# Minibinder design against a Sutterella death-on-curing toxin

This site asked a binder to cover an oily helical surface while also satisfying the arginines around its rim. The target was a type II toxin-antitoxin system death-on-curing family toxin from Sutterella, and the binder was a 94-residue helical miniprotein. All structures, and every gain, loss or tie in binding, were computed rather than measured.

Target sequence: MTACIRHLAAEEIIRVHDLAVEVFGGLPGVVSQGKVEALIARVINFSAYEGIDDLYALAAMYCIAIARGHVFSDGNKRASMNSAILFLLRNGVRLRSVPGLDDVIVRTAAGEMRLPELAEYFRKMPQTVLRR

Starting binder: DPRKSFKKLLKKMKKEEEKDEDNKKEKKEVKEILNEASDFFFRLMLFIEEAEEEEEEEEDEIWEEFDEEYKEIVKKMKKLGKKYPEFSFLKKFQ

Structure prediction before any mutation:
Amino acid sequence: MTACIRHLAAEEIIRVHDLAVEVFGGLPGVVSQGKVEALIARVINFSAYEGIDDLYALAAMYCIAIARGHVFSDGNKRASMNSAILFLLRNGVRLRSVPGLDDVIVRTAAGEMRLPELAEYFRKMPQTVLRR
Amino acid sequence: DPRKSFKKLLKKMKKEEEKDEDNKKEKKEVKEILNEASDFFFRLMLFIEEAEEEEEEEEDEIWEEFDEEYKEIVKKMKKLGKKYPEFSFLKKFQ
Repeated sequence: MTACIRHLAAEEIIRVHDLAVEVFGGLPGVVSQGKVEALIARVINFSAYEGIDDLYALAAMYCIAIARGHVFSDGNKRASMNSAILFLLRNGVRLRSVPGLDDVIVRTAAGEMRLPELAEYFRKMPQTVLRR
Repeated sequence: DPRKSFKKLLKKMKKEEEKDEDNKKEKKEVKEILNEASDFFFRLMLFIEEAEEEEEEEEDEIWEEFDEEYKEIVKKMKKLGKKYPEFSFLKKFQ
């Protein structure tokens, strides 16, 4: 029996990026909503074709796609991590804050961190699994 | 509002960075904890918005976890403020 996976909408990824700019500063970016929608479709389609229902693998797919996808003019690395965090939260996993996460995202954007490695990194992070 | 207090702390850090002093390691350590704090406040905001959109009541245990994380960040800030006199303003946060 496969759990129901709750994916992100483009508007949510854009809001995650815009909120970080509004609350803590940073440069506003130009967002192509179509690029964000295409990125989400690729995550969902790849998951379906490969039979991937592992939440941490899916979170890593969002993170990689956004970090490398140039969907924002600035802050793609921050948006990638925050979107992966939101995806896991939506699906019942709250990741805790840890030092060193910035280095992981920089390595991910540079292609030095592959999907299985990033998924395992998320799986081992301090976290709480929510009952709902 | 802890976020307003944190924004004031970021302004003080920016003034310290503008000083032409040879304390790059100290500035790096302080920046790292300020980045961790910024991430924490953002994640808390995301959690609150998600809980409101889902119309789900969250268990007290989860709010206690956020409080523990916050206290750990405050503890790290106070340690750095004691360790580095140029950053003693960190001791007053929360």

Binder helix 2 initially lay across the hydrophobic surface, with helix 3 beside target Arg94 and Thr128. Each round mutated the incumbent, the best binder so far.

Round 1. Taken together, Phe42Leu/Glu50Gln/Glu54Ala/Glu68Asn appeared binding-neutral in the prediction, so the starting design stayed. Leu42 kept the phenylalanine's contacts with target Leu19, Ala20 and Asn82, but not Val16 or Phe24. Salt bridges from binder positions 50 and 54 to target Arg90 and Arg6 disappeared. The binder shifted, and its Lys7 paired with target Glu22, perhaps compensating in part.

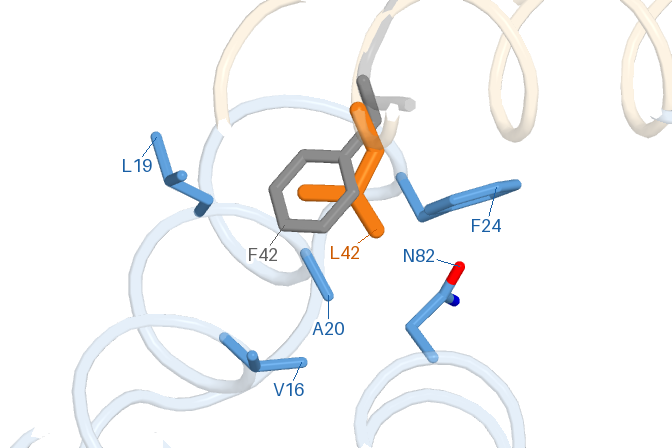
Phe42Leu beside target Val16, Leu19, Ala20, Phe24 and Asn82, with the old side chain gray, the new one orange and target residues blue. The close-ups each come from a single predicted structure, whose polar contacts are dashed; only those that persist from model to model count as bonds in the text.

Round 2. With Phe42Trp/Glu57Asp, binding was expected to fall sharply, and the complex could not be modelled reliably. Binder Glu57 had no lasting target contact, so suspicion fell on the tryptophan, which may have been too bulky for the space among target Val16, Leu19 and Phe24.

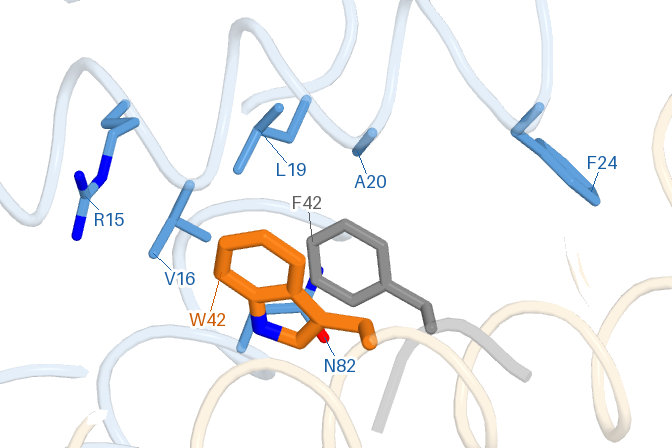
Phe42Trp near target Val16, Leu19, Ala20 and Phe24.

Round 3. The Arg43Thr/Glu54Met variant was predicted to bind less tightly than the incumbent. In helix 2, Arg43 had rested against target Ile85 and Ser97 and hydrogen-bonded to the Arg96 backbone; the short threonine only grazed the target. Met54 exchanged a salt bridge with target Arg6 for contact with Leu89, although binder Glu53 took over that bridge.

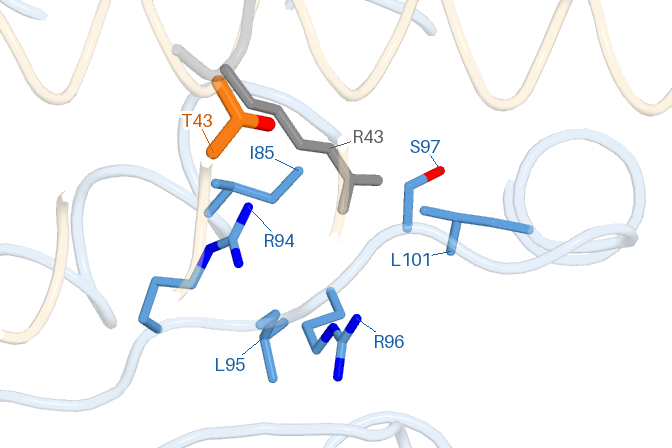
Arg43Thr near target Ile85, Arg96 and Ser97.

Round 4. Bearing Arg43Val/Glu50Ala/Glu54Asp/Glu57Gln, the binder was modelled as binding much less strongly, with no dependable placement. Valine could not offer Arg43's hydrogen bond, nor alanine Glu50's salt bridge to target Arg90. Losing both may have been too costly.

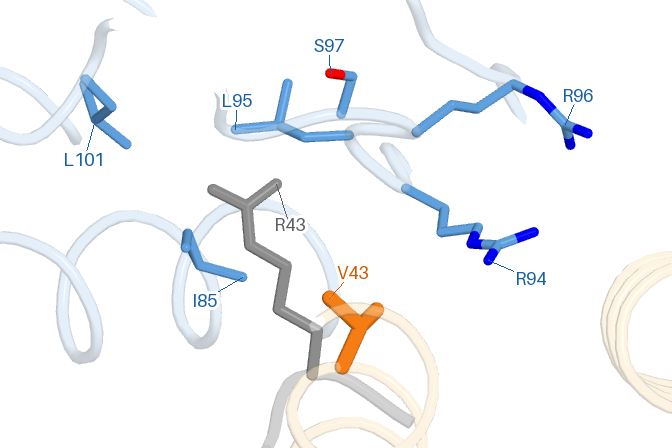
Arg43Val near target Ile85, Arg96 and Ser97.

Round 5. As a pair, Lys7Trp/Arg43Leu appeared to leave predicted binding about level, and the incumbent stayed. Leu43 lacked the backbone hydrogen bond but lay against target Ile85, Arg96 and Ser97. In helix 1, Trp7 covered target Glu22 and Val23, where lysine had only brushed Val23. This extra packing may have offset the missing bond.

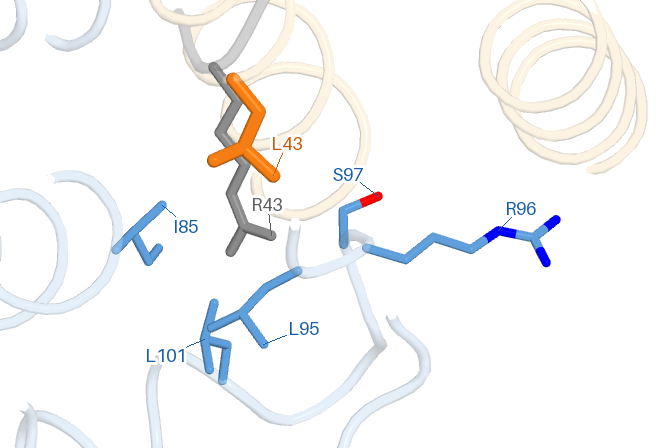
Arg43Leu near target Ile85, Arg96 and Ser97.

Round 6. Once Arg43Glu/Glu68Lys was introduced, binding was expected to decrease. Glu43 formed a salt bridge with target Arg94 and a hydrogen bond with Ser97, but gave up the arginine's Ile85 packing and backbone bond. Binder position 68 lost its faint contact with target Arg96. Adding a charge pair was apparently not enough.

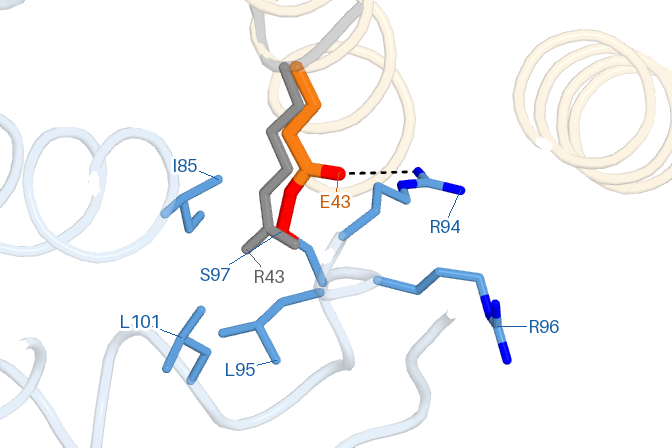
Arg43Glu near target Ile85, Arg94 and Ser97.

Round 7. The Glu49Asp/Ile62Asp variant was computed to bind less tightly. Asp49, one methylene shorter, scarcely reached target Arg15, the glutamate's salt-bridge partner. In helix 3, Asp62 lost the isoleucine's packing against target Thr128 and Leu130, plausibly because a small carboxylate suits nonpolar surface poorly.

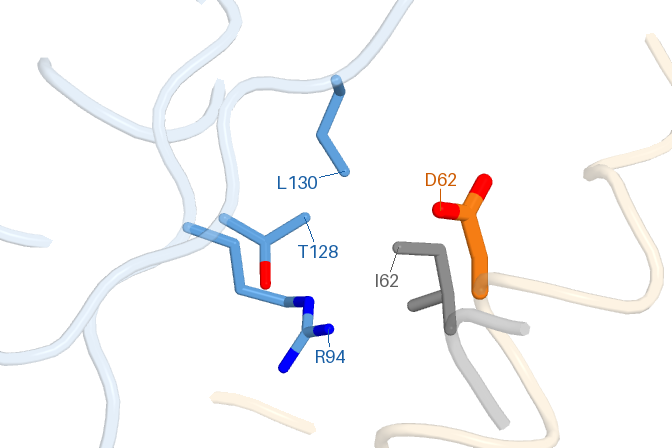
Ile62Asp near target Arg94, Thr128 and Leu130.

Round 8. Carrying Glu49Gln/Glu57Leu, the binder was predicted to bind less strongly, and its position was uncertain. Glutamine kept Glu49's length but removed the charge that paired with target Arg15. Alongside round 7, this suggested that both reach and charge mattered, although the new loop leucine could also have contributed.

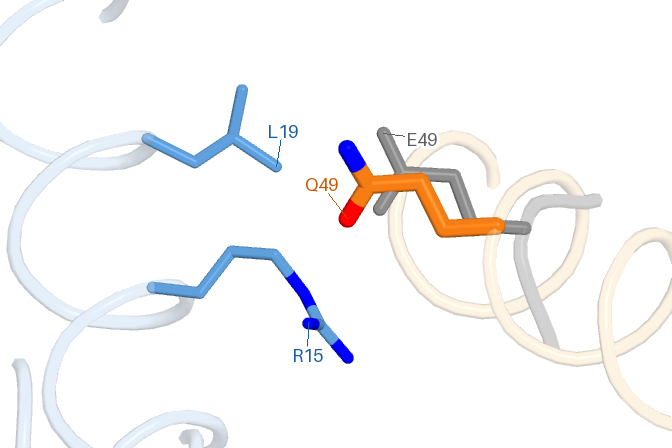
Glu49Gln near target Arg15 and Leu19.

Round 9. Taken together, Phe47Tyr/Glu68His appeared to favor binding in the prediction, and this variant became the incumbent. Tyr47 lay against target Leu89 and Arg94 just as phenylalanine had, while His68 made no lasting target contact. The contacts did not explain the gain.

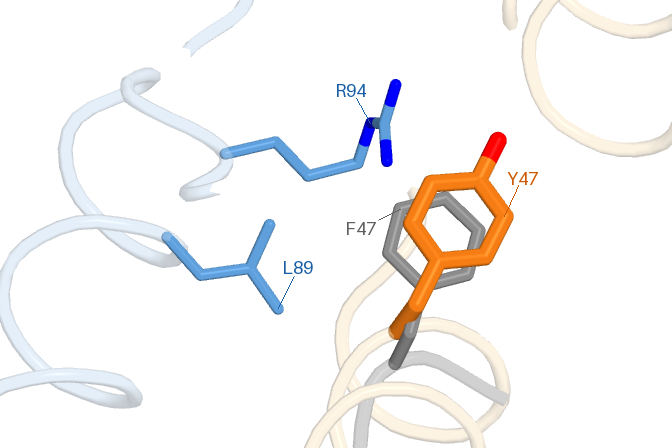
Phe47Tyr near target Leu89 and Arg94.

Round 10. With Lys7Phe/Lys14Arg/Ala37Gly/Lys75Glu, binding was expected to increase, and all four mutations were carried forward. Phe7 settled on target Val23, while Arg14 lay against Phe24 and hydrogen-bonded to the backbone of both target residues. The lysines they replaced had made little or no contact. Binder positions 37 and 75 stayed off the interface, so helix 1 was the likeliest source of the gain.

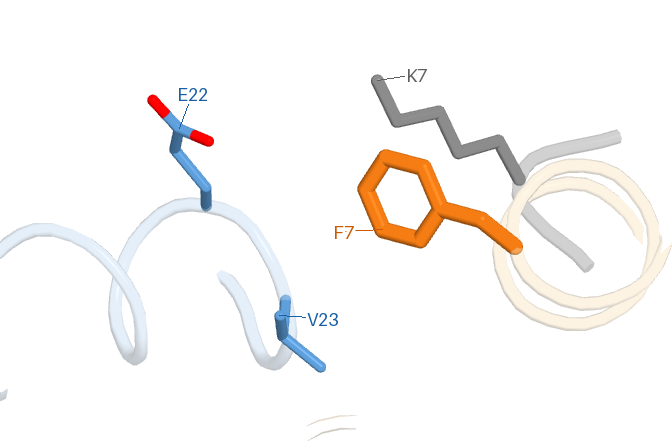
Lys7Phe near target Glu22 and Val23, with the old binder laid onto the new pose.

Round 11. The Arg14Lys/Asp39Asn/Glu50Asp/Glu65Ser variant was predicted to bind far less tightly, and the binder shifted. Lys14 lost the arginine's backbone hydrogen bonds, and Ser65 lost the salt bridge to target Arg94. Asp50 still paired with target Arg90 but lost Arg132 and sat near the like-charged Glu12. Asn39 removed a possible repulsion from target Asp102, apparently too little to compensate.

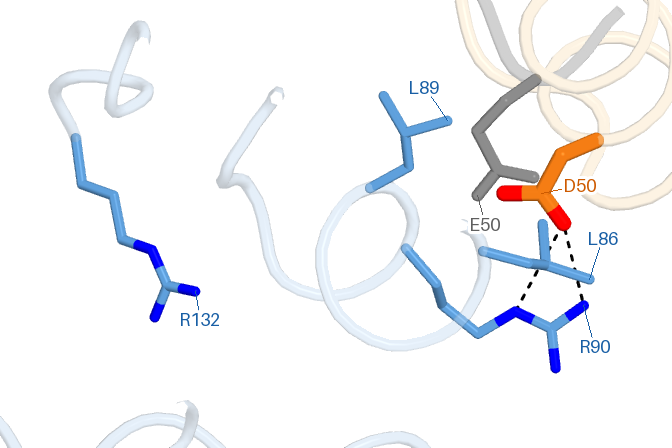
Glu50Asp near target Leu86, Leu89, Arg90 and Arg132.

Round 12. Bearing Tyr47Trp/Glu56Arg/Glu65Ala/Phe66Val, the binder was modelled as binding less strongly. In the incumbent, Tyr47 had by now gained contact with target Ile85 and a hydrogen bond to the Leu95 backbone; tryptophan lost both and reached toward Thr128 and Leu130. Ala65 and Val66 no longer engaged target Arg94, while Arg56 traded a salt bridge with Arg132 for a position near Arg94's positive charge.

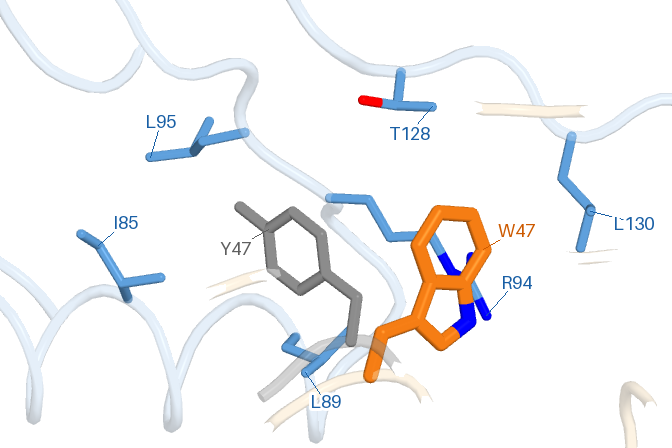
Tyr47Trp near target Ile85, Leu89, Leu95, Thr128 and Leu130.

Round 13. As a set, Tyr47Leu/Glu49Asp/Glu65Arg/Phe66Met appeared to disfavor binding heavily in the prediction, leaving no trustworthy model of the complex. It removed two aromatic rings beside target Arg94, turned that residue's acidic partner positive, and shortened the acid facing target Arg15. Any of these could have contributed.

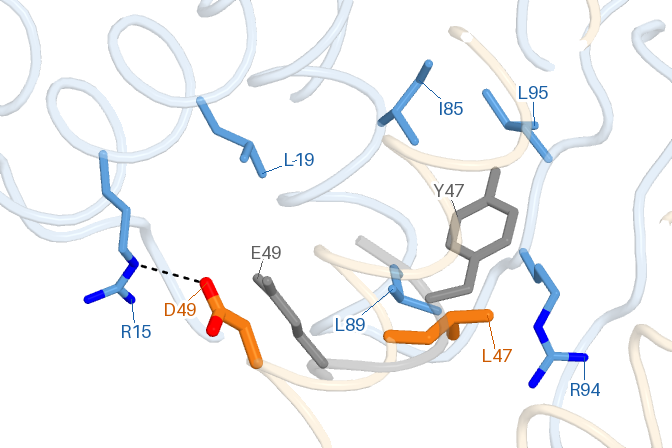
Tyr47Leu/Glu49Asp near target Arg15, Ile85, Leu89 and Arg94.

Round 14. Once Glu53Lys/Glu65Asp was introduced, binding was expected to decrease. Asp65 preserved the salt bridge to target Arg94 and hydrogen bond to Thr128, and added packing against Arg96. At a previously unengaged position, Lys53 paired with target Glu12 but approached Arg90, and binder Glu50 lost its bridge to target Arg132. Lysine beside that arginine-rich rim seemed the likelier liability.

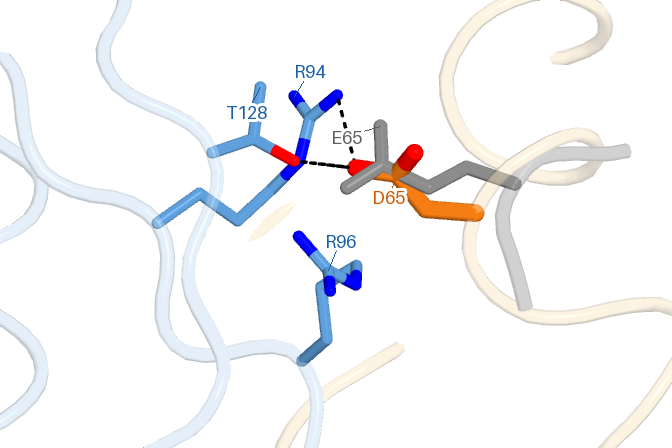
Glu65Asp near target Arg94, Arg96 and Thr128.

Round 15. The Phe42Leu/Glu65Asp variant was predicted to bind more tightly and became the incumbent. Leu42 again touched target Leu19, Ala20 and Asn82, and Asp65 again held Arg94, Arg96 and Thr128. Binder Leu46 gained contact with target Asn82, and binder Glu50 with target Leu86, so the smaller residue at 42 may have let helix 2 settle. Neither mutation was tested alone, and both had appeared earlier in combinations that brought no gain.

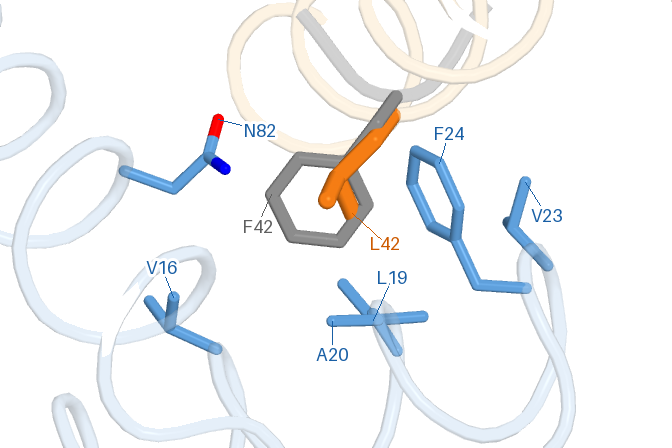
Phe42Leu near target Leu19, Ala20, Phe24 and Asn82.

Round 16. Carrying Arg43Met/Ala51Leu, the binder was predicted to bind much less strongly. Met43 lay against target Ile85 and Ser97 without the Arg96 backbone bond, and Leu51, like alanine, made no lasting target contact. Since Leu43 had been tolerated alongside Trp7, the missing bond did not clearly explain so large a drop.

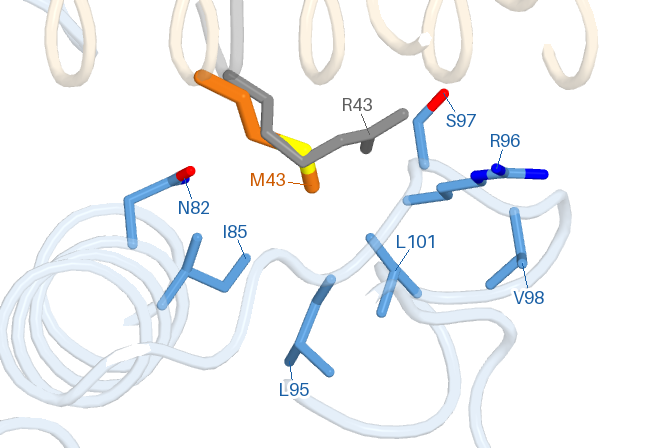
Arg43Met near target Ile85, Arg96 and Ser97.

Round 17. Taken together, Asn35Ile/Leu42Ile/Glu50Gln/Glu54Gly appeared to disfavor binding in the prediction. Ile35 kept contact with target Phe24, and Ile42 added Val23 and Phe24 to the leucine's partners. However, Gln50 traded its packing and salt bridges for hydrogen bonds to target Glu12 and Arg90, Gly54 lost the Arg6 bridge, and the binder shifted. Similar charge losses were tolerated in round 1, so their cost probably depended on context.

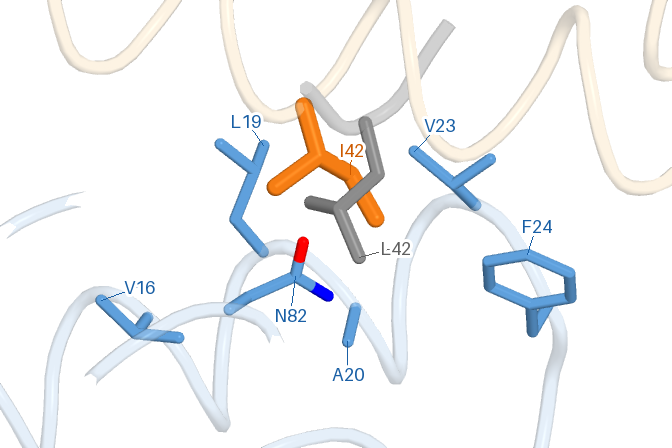
Leu42Ile near target Leu19, Ala20, Val23, Phe24 and Asn82.

The best design was that of round 15, carrying Lys7Phe/Lys14Arg/Ala37Gly/Phe42Leu/Phe47Tyr/Glu65Asp/Glu68His/Lys75Glu. It was predicted to bind far better than the start, with a confidently modelled interface.

Final binder: DPRKSFFKLLKKMRKEEEKDEDNKKEKKEVKEILNEGSDFFLRLMLYIEEAEEEEEEEEDEIWEDFDHEYKEIVEKMKKLGKKYPEFSFLKKFQ

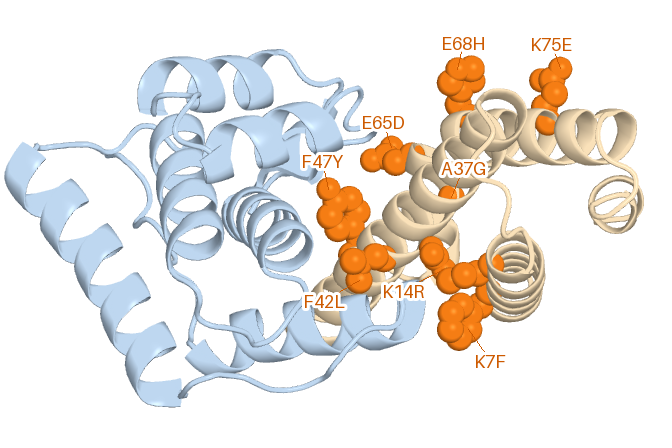
The final complex, with the target pale blue, the binder pale orange and side chains that differ from the start as orange spheres.

Although no mutation was tested in isolation, the predictions favored a hydrophobic center on helix 2: Leu42 and Leu46 against target Leu19 and Asn82, and Tyr47 against target Ile85, Leu89 and Arg94. Binder Arg43 and Tyr47 also hydrogen-bonded to the target backbone, while Phe7 and Arg14 covered target Val23 and Phe24. Around the rim, the models favored acids facing the target's arginines: Glu49 for Arg15, Glu50 for Arg90 and Arg132, Glu54 for Arg6, and Asp65 for Arg94, with binder Phe66 packed alongside. They argued against tryptophan at binder positions 42 or 47, short or acidic residues at 43, shortening Glu49 or Glu50, removing the charge at 49 or 65, and placing positive residues at 53, 56 or 65.